# Reading a nanobody's contacts with a sigma-70 region 2 domain

The surface this nanobody covers is built from helices. It combines a strip rich in acidic side chains, a patch of aromatic and aliphatic ones, and a nearby arginine. It belongs to an RNA polymerase sigma-70 region 2 domain-containing protein from Planococcaceae.

Target sequence: MTIDEKLMTGILNREEQALSELYDRYHRILWNIARQNNPDQSVCEQLVTHVFRTVWTKPQDFMQNRKLLAMLIECCQSQNMISTNKI

Starting nanobody (VHH): EVQLVESGGGVVQPGRSLRLSCAASYFSVEFYRMHWVRQAPGKGLEWIGNIYLYGKPKYNPSLKSLVTISRDDSTNTLYLQMNSLRAEDTAIYYCARDKRASGGEFDPDNVYWGKGTLVTVSS

Folding the sequences together gives this model.
């Protein structure tokens, strides 16, 4: 079982520690990606934070047979699109 | 990298209330266990309490009636509300981020420390 699978199983079981570990694992990568498309530091912080809130509230959307990081990036980019195209 | 800056300290009269702030950078306060700790002159560290994710704040039993910990995730800021201040509440107040994802008792060797803010309770 991969680290990502362990963490998502923990999140499905409502283990808050697993969410913290997932954030610690991926937030810098997502930050760097958000910064490529948005110069505002505050907006980038909100985009990254929203990804992990979404993982917590809709964890099954991240249980697909795909790499977890790819799904996190897509979540981040879809929120960035909302931020840039709609106020 | 991890940066914590406390503010709101100063000289206050006994019986008054004071709210301290802790502005965090390079991480979201929502996703880590965040502590408030104080050190009175000539004394050791005294844990005040913490807040973690979506649970209720936890407090040092000796202080819980006097303090409230809260968090504003939109401004990435941790707060300590202190009421009915007494001379013995004079201390440097620190916020700290736990390095560990798991729970546990406060461990001063496993946190990132803020710079501290001085509170002096004096007539």
């Amino acid at each position: 079982m991969t680290i990502d699978e362990k963490l998502m199983t923990g999140i499905l079981n409502r283990e808050e520690q697993a969410l913290s570990e997932l954030y610690d694992r991926y937030h810098r990568i997502l930050w760097n990606i958000a910064r490529q498309n948005n110069p505002d530091q505050s907006v980038c912080e909100q985009l990254v934070t929203h990804v992990f809130r979404t993982v917590w509230t809709k964890p099954q959307d991240f249980m697909q047979n795909r790499k977890l990081l790819a799904m996190l990036i897509e979540c981040c980019q879809s929120q960035n699109m909302i931020s840039t195209n709609k106020i | 990298e991890v940066q914590l800056v406390e503010s709101g300290g100063g000289v206050v009269q006994p019986g008054r209330s004071l709210r301290l702030s802790c502005a965090a950078s390079y991480f979201s306060v929502e996703f880590y266990r965040m502590h408030w700790v104080r050190q009175a002159p000539g004394k050791g560290l005294e844990w005040i309490g913490n807040i973690y994710l979506y649970g209720k704040p936890k407090y040092n039993p000796s202080l819980k009636s006097l303090v409230t910990i809260s968090r504003d995730d939109s401004t990435n800021t941790l707060y300590l509300q202190m009421n009915s201040l007494r001379a013995e509440d004079t201390a440097i107040y620190y916020c700290a981020r736990d390095k560990r994802a798991s729970g546990g008792e406060f461990d001063p060797d496993n946190v990132y420390w803020g710079k501290g803010t001085l509170v002096t309770v004096s007539s």

All structures and binding outcomes here are computed predictions, with nothing measured in the laboratory. Numbering runs sequentially along each chain and follows no antibody scheme.

At the start, the binder's CDR1 loop lies across target Tyr23, CDR2 meets target Glu16 and Trp56, and CDR3 rests by target Ser20 and Glu21. Each design is made from the baseline, the best design so far, and compared with it.

## Y32F and S102G

Binder Tyr32 lies against target Tyr23 and Asp24, hydrogen bonding to the latter, while binder Ser102 grazes target Gln17. What happens when both lose their hydroxyls?

Result: Predicted affinity decreases. Phe32 keeps the packing but loses the bond, a plausible cost even though binder Ser28 gains one to target Thr49. S102G may also contribute.

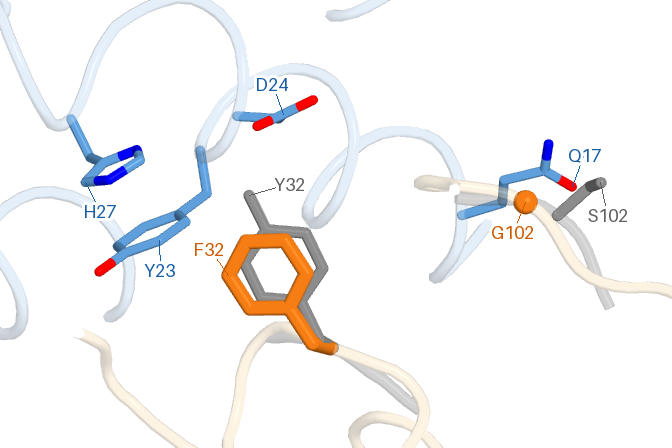
Y32F and S102G are shown with old side chains in gray, new ones in orange, and target Gln17, Tyr23, Asp24 and His27 in blue. Each close-up shows one of several predicted models, with close polar atoms joined by dashes; the description keeps to bonds found in a majority of the models.

## F27V and A101H

Binder Phe27 only brushes target Tyr23 and His27, and binder Ala101 rests on target Gln17, Ser20 and Glu21. What comes of shrinking the first and enlarging the second?

Result: Predicted affinity increases, and both edits enter the baseline. His101 hydrogen bonds to target Ser20 and Asp24 and lies against Glu21 and Asp24, while Val27 stays peripheral. Binder Tyr26 gains a backbone bond to target Glu45, and binder Tyr52 loses its bond to Ser20. Histidine's polar ring probably suits the acidic strip, though the pair shares the credit.

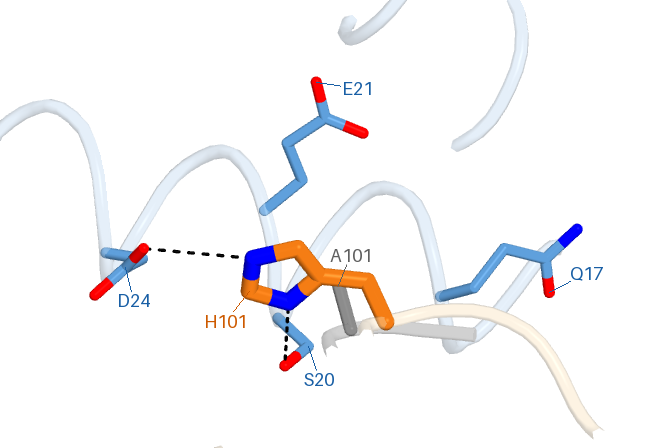
A101H is shown with target Gln17, Ser20, Glu21 and Asp24.

## Y26P

Binder Tyr26 leans on target Trp31, and its backbone bonds to target Glu45. How does proline fare here?

Result: The edit is computed to be unfavorable. Pro26 makes no lasting target contact, likely because it lacks both an aromatic ring and a backbone NH. New CDR2 contacts with target Glu16 and Gln17 do not compensate.

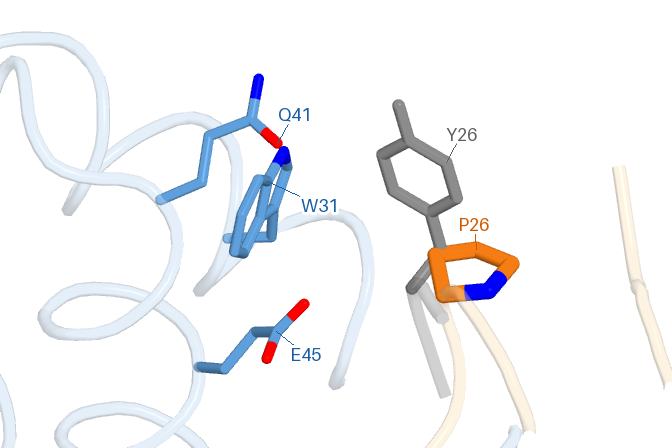
Y26P appears beside target Trp31, Gln41 and Glu45.

## S28T and F31S

Binder Ser28 touches target Tyr23 and makes a backbone hydrogen bond to it. Binder Phe31 nestles among target Leu19, Tyr23, Thr49 and Phe52, its backbone bonded to Ser20. What do threonine and serine do in their places?

Result: Predicted affinity decreases sharply, and the binder cannot be placed reliably. Removing the ring from its largely hydrophobic seat is a likely cause, although threonine's added branch could matter too.

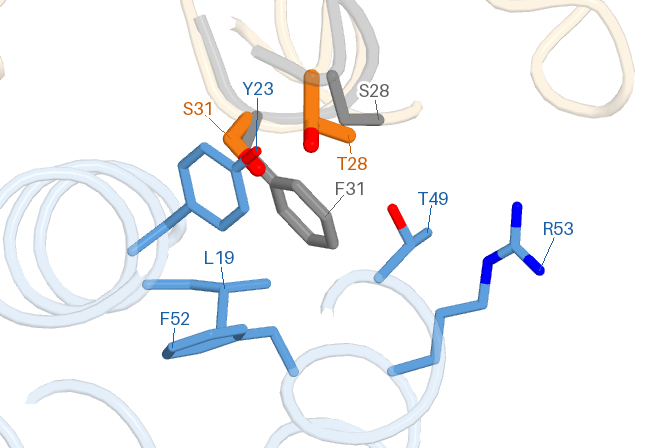
S28T and F31S are overlaid on the baseline pose, with target Leu19, Tyr23, Thr49, Phe52 and Arg53.

## H101Q

Binder His101 bonds to target Ser20 and Asp24 and presses against Glu21 and Asp24. Glutamine also donates and accepts hydrogen bonds, so how does it compare?

Result: Glutamine is computed to be unfavorable. It keeps the Ser20 bond and Glu21 contact but lets go of Asp24, suggesting that this aspartate is part of histidine's value. Target Glu45 also trades its bond with binder Tyr26 for one with binder Asn76.

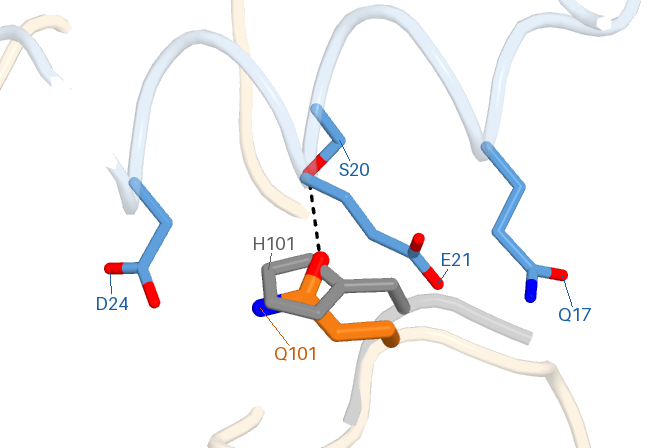
H101Q is drawn among target Gln17, Ser20, Glu21 and Asp24.

## F31Y

The ring of binder Phe31 sits against target Leu19, Tyr23, Thr49 and Phe52. What difference does an added hydroxyl make?

Result: A large decrease in predicted affinity follows, with no dependable binding arrangement. This edit stands alone, so position 31 itself is sensitive. The site probably offers the hydroxyl neither room nor a polar partner.

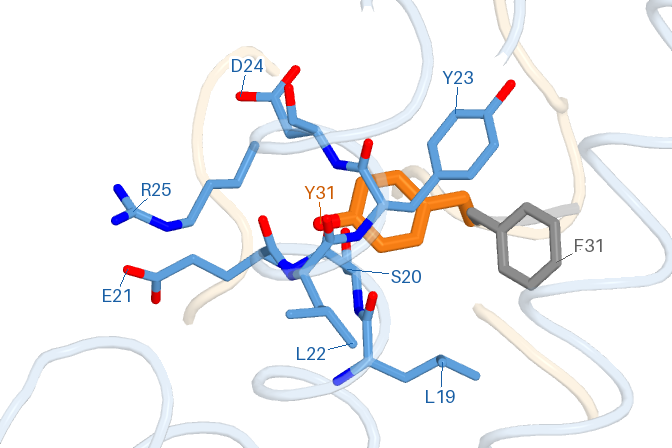
F31Y is superimposed on the baseline pose beside target residues Leu19 through Arg25.

## Y32N and H101R

Binder Tyr32 and His101 both bond to target Asp24, and they lean on target Tyr23 and Glu21, respectively. How does this acidic area receive a short amide and a long positive side chain?

Result: The pair is computed to be strongly unfavorable, and the binder's position becomes uncertain. Lost aromatic packing or arginine's length could be responsible, but there are no trustworthy contacts to decide it.

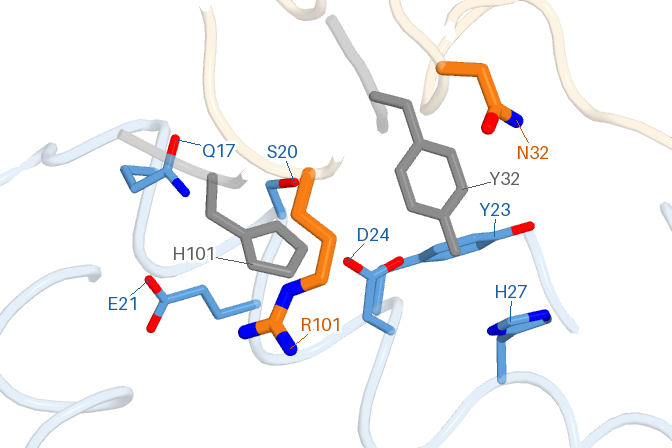
Y32N and H101R appear with target Gln17, Ser20, Glu21, Tyr23, Asp24 and His27.

## Y54H and S102Y

Binder Tyr54 contacts target Glu16 and Trp56, with a backbone bond to Glu16, while binder Ser102 skims target Gln17. What if CDR2 takes a smaller ring and CDR3 acquires a large one?

Result: Predicted affinity decreases greatly, leaving no convincing model of the complex. Histidine may cover Trp56 less well, or Tyr102 may crowd its loop; the effects cannot be separated.

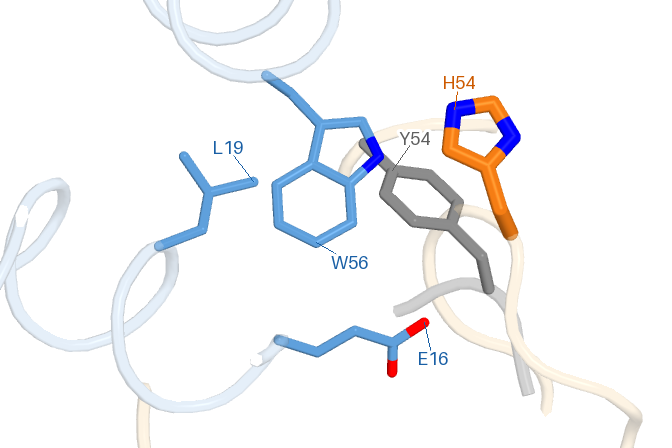
Y54H is shown near target Glu16, Leu19 and Trp56.

## F31K and L53F

Binder Phe31 occupies the patch around target Leu19 and Phe52, and binder Leu53 rests on target Glu16. What follows from lysine at the first site and phenylalanine at the second?

Result: This design is computed to be highly unfavorable and has no reliable placement. Burying a charge in that patch would probably be costly, and the bulk at 53 may add to the problem.

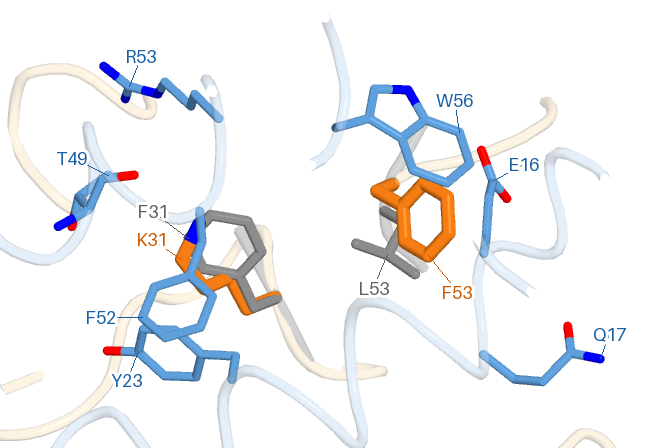
F31K and L53F are laid onto the baseline pose, with target Glu16, Gln17, Tyr23, Thr49, Phe52, Arg53 and Trp56.

## H101G and E105G

Binder His101 engages target Ser20, Glu21 and Asp24, whereas binder Glu105 has no persistent target partner. How does CDR3 respond to glycine at both?

Result: Predicted affinity decreases. Gly101 merely grazes target Gln17, Gly105 stays out of contact, and binder Tyr26 loses its bond to target Glu45. Despite some new CDR1 and CDR2 contacts, the missing histidine bonds probably cost more, and a looser loop may contribute.

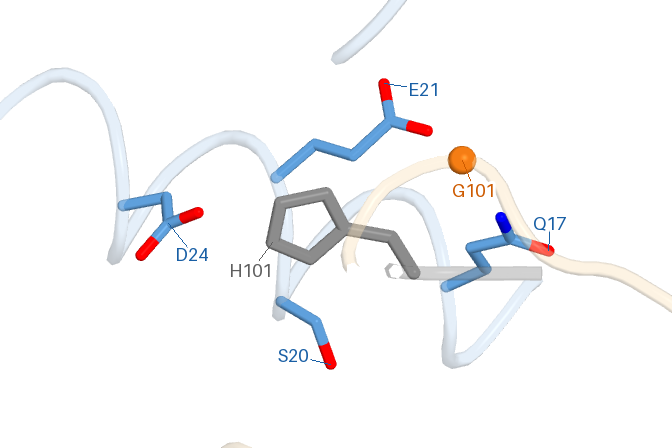
H101G appears with target Gln17, Ser20, Glu21 and Asp24.

## Y54P

Binder Tyr54 meets target Glu16 and Trp56 and bonds to Glu16 through its backbone. What does proline change?

Result: The substitution is computed to be unfavorable. Pro54 still touches both residues, but the backbone bond disappears, as expected without an NH. That loss may explain the outcome, along with binder Tyr26 losing its bond to target Glu45 and binder Tyr32 its packing against target Asp24.

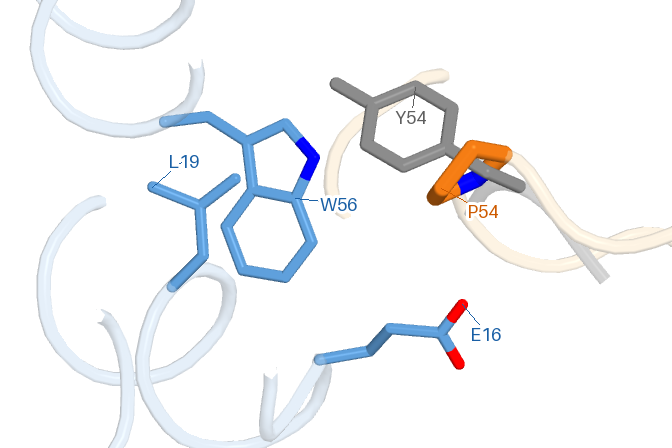
Y54P is drawn beside target Glu16, Leu19 and Trp56.

## Y26F and L53V

Binder Tyr26 touches target Trp31 and has a backbone bond to Glu45, while binder Leu53 lies on target Glu16. What is the effect of trimming both side chains?

Result: Predicted affinity increases, making this design the baseline. Phe26 keeps the backbone bond without the Trp31 packing, and Val53 still meets Glu16. Binder Tyr52 now reaches target Gln17, and binder Gly55 forms a backbone bond to Glu16. Valine may let CDR2 settle closer, but neither edit is tested alone.

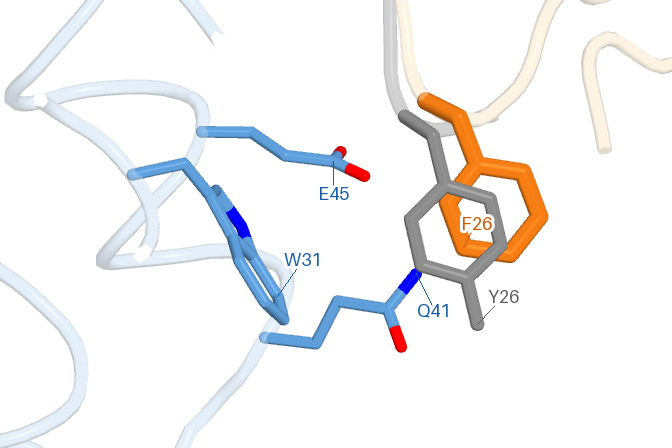
Y26F is shown with target Trp31, Gln41 and Glu45.

## E30D and F31R

Binder Glu30 forms a salt bridge with target Arg53, and binder Phe31 covers target Leu19, Tyr23, Thr49 and Phe52. What happens with a shorter acid and an arginine next to it?

Result: Predicted affinity decreases steeply, and no credible complex emerges. Binder Arg31 would bring charge into a mostly nonpolar site near target Arg53, while Asp30 might fall short of the salt bridge. Either could contribute.

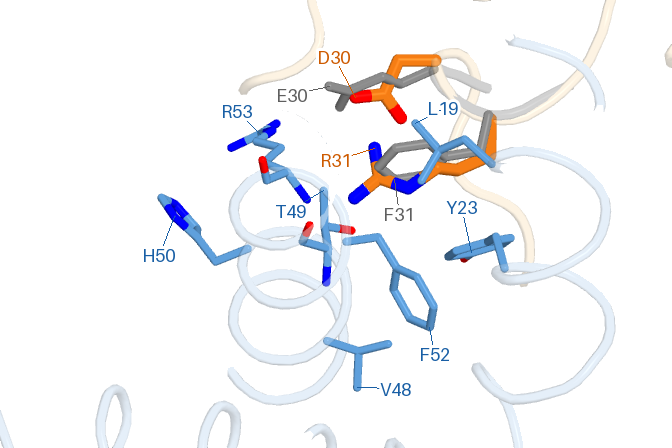
E30D and F31R are overlaid on the baseline pose near target Leu19, Tyr23, Thr49, Phe52 and Arg53.

## S28Y and G55K

Binder Ser28 and Gly55 make backbone bonds to target Tyr23 and Glu16, respectively. What if a ring is placed by that tyrosine and a positive charge by that glutamate?

Result: The combination is computed to be very unfavorable, with the binder's placement unresolved. Backbone bonds require close approach, which either larger side chain might obstruct.

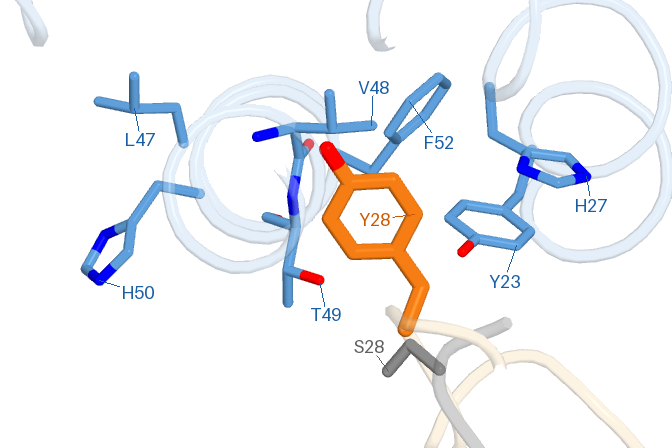
S28Y is superimposed on the baseline pose near target Tyr23, His27, Thr49 and Phe52.

## V53F

Binder Val53 sits against target Glu16. How does phenylalanine behave here as the only edit?

Result: Predicted affinity decreases markedly, and the binder has no dependable orientation. Since leucine and valine are both accommodated, the rigid ring is probably too bulky. It may also have hurt the earlier design with F31K.

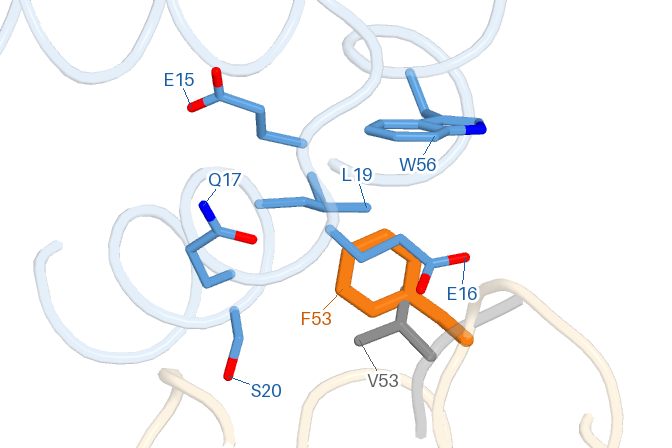
V53F is laid onto the baseline pose among target Glu15, Glu16, Gln17, Leu19, Ser20 and Trp56.

## Y54K and H101R

In this baseline, binder Tyr54 touches target Leu19 and Trp56 and has a backbone bond to Glu16. Binder His101 bonds to target Ser20 and Asp24. What do positive charges bring near these acids?

Result: The edits are computed to be strongly unfavorable. Lys54 keeps the backbone bond and contacts Glu16 and Trp56, but not Leu19. Arg101 forms a salt bridge with Asp24, touches target Glu21 and makes a backbone bond to target Gln17, but loses Ser20. These reasonable contacts do not explain so large a drop; perhaps flexible chains fit less well than the rings they replace.

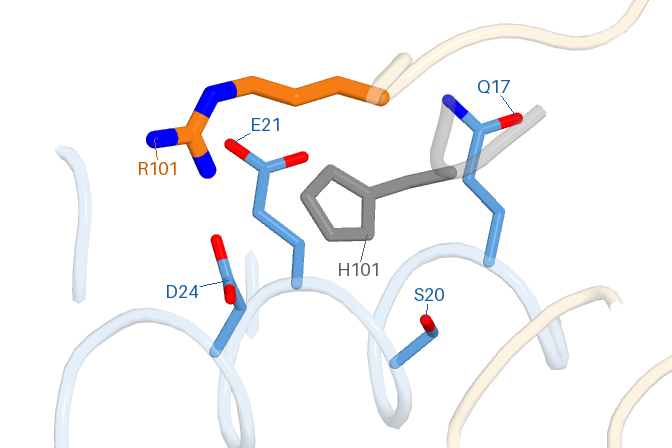
H101R is shown with target Gln17, Ser20, Glu21 and Asp24.

## S28N and G55T

Binder Ser28 lies against target Tyr23 with a backbone bond, and the backbone of binder Gly55 bonds to target Glu16. How do medium-sized polar residues fare?

Result: There is a large decrease in predicted affinity, and the complex is poorly defined. Both positions may have little spare room, or the loop may need glycine's backbone freedom. Neither position has been edited alone, so the cause stays uncertain.

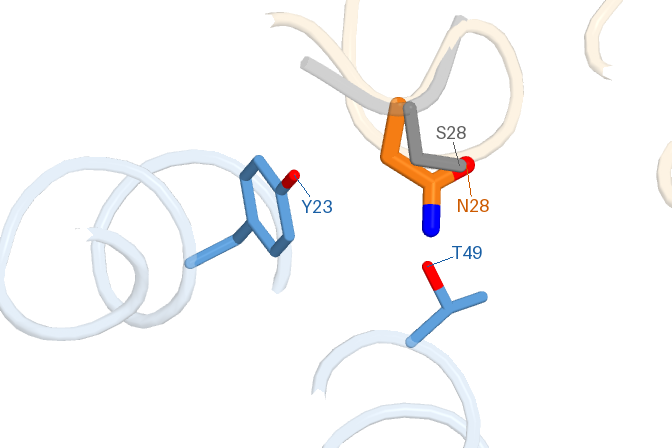
S28N is overlaid on the baseline pose with target Tyr23 and Thr49.

## V27W

Binder Val27 makes only glancing contact with target Tyr23 and His27. What does the largest aromatic side chain do here?

Result: Tryptophan is computed to be favorable and is carried forward. Binder Trp27 now packs against target His27. The original phenylalanine hardly reached that residue, so the gain probably reflects the indole's greater extent more than aromatic character alone.

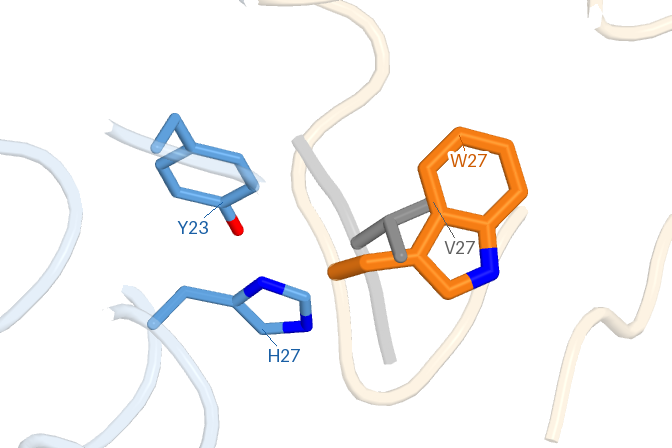
V27W appears beside target Tyr23 and His27.

## What this target wants from a binder

The best design carries Y26F, F27W, L53V and A101H relative to the start. Its predicted affinity is far higher, and its interface is modelled with confidence.

Final sequence: EVQLVESGGGVVQPGRSLRLSCAASFWSVEFYRMHWVRQAPGKGLEWIGNIYVYGKPKYNPSLKSLVTISRDDSTNTLYLQMNSLRAEDTAIYYCARDKRHSGGEFDPDNVYWGKGTLVTVSS

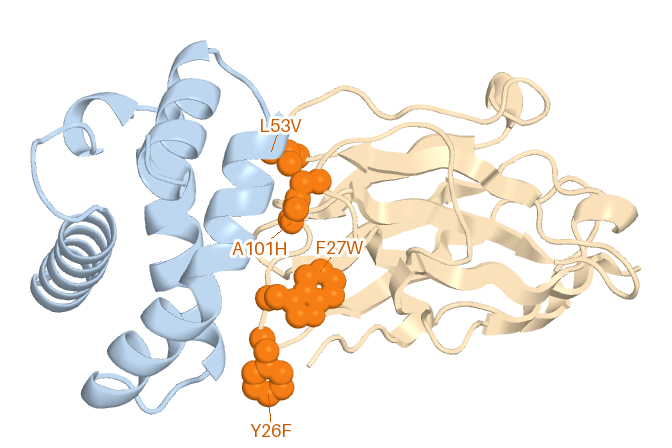
The whole final complex shows the target in pale blue, the binder in pale orange, and side chains changed from the start as orange spheres.

In CDR1, the predictions favor phenylalanine at 31 against target Leu19, Tyr23, Thr49 and Phe52. Around it, binder Tyr32 bonds to target Asp24, binder Glu30 pairs with target Arg53, and a small binder Ser28 bonds to target Tyr23 and Thr49, although these positions are varied only in paired edits. Aromatic rings extend the interface: binder Trp27 meets target His27, and in the final complex binder Phe26 lies on target Trp31 and Gln41 while its backbone bonds to Glu45.

In CDR2, they favor a compact aliphatic residue at 53, tyrosine at 54 against target Trp56, and a backbone at 54 and Gly55 that can bond to target Glu16. In CDR3, they favor histidine at 101, which reaches both target Ser20 and Asp24.

The predictions disfavor proline at binder positions 26 and 54, phenylalanine at 53, and even an added hydroxyl at 31. Paired edits also caution against enlarging 28 or 55 and against adding lysine or arginine simply because acids lie nearby. On this surface, predicted affinity appears to depend more on close fit and well-placed hydrogen bonds than on opposite charge alone.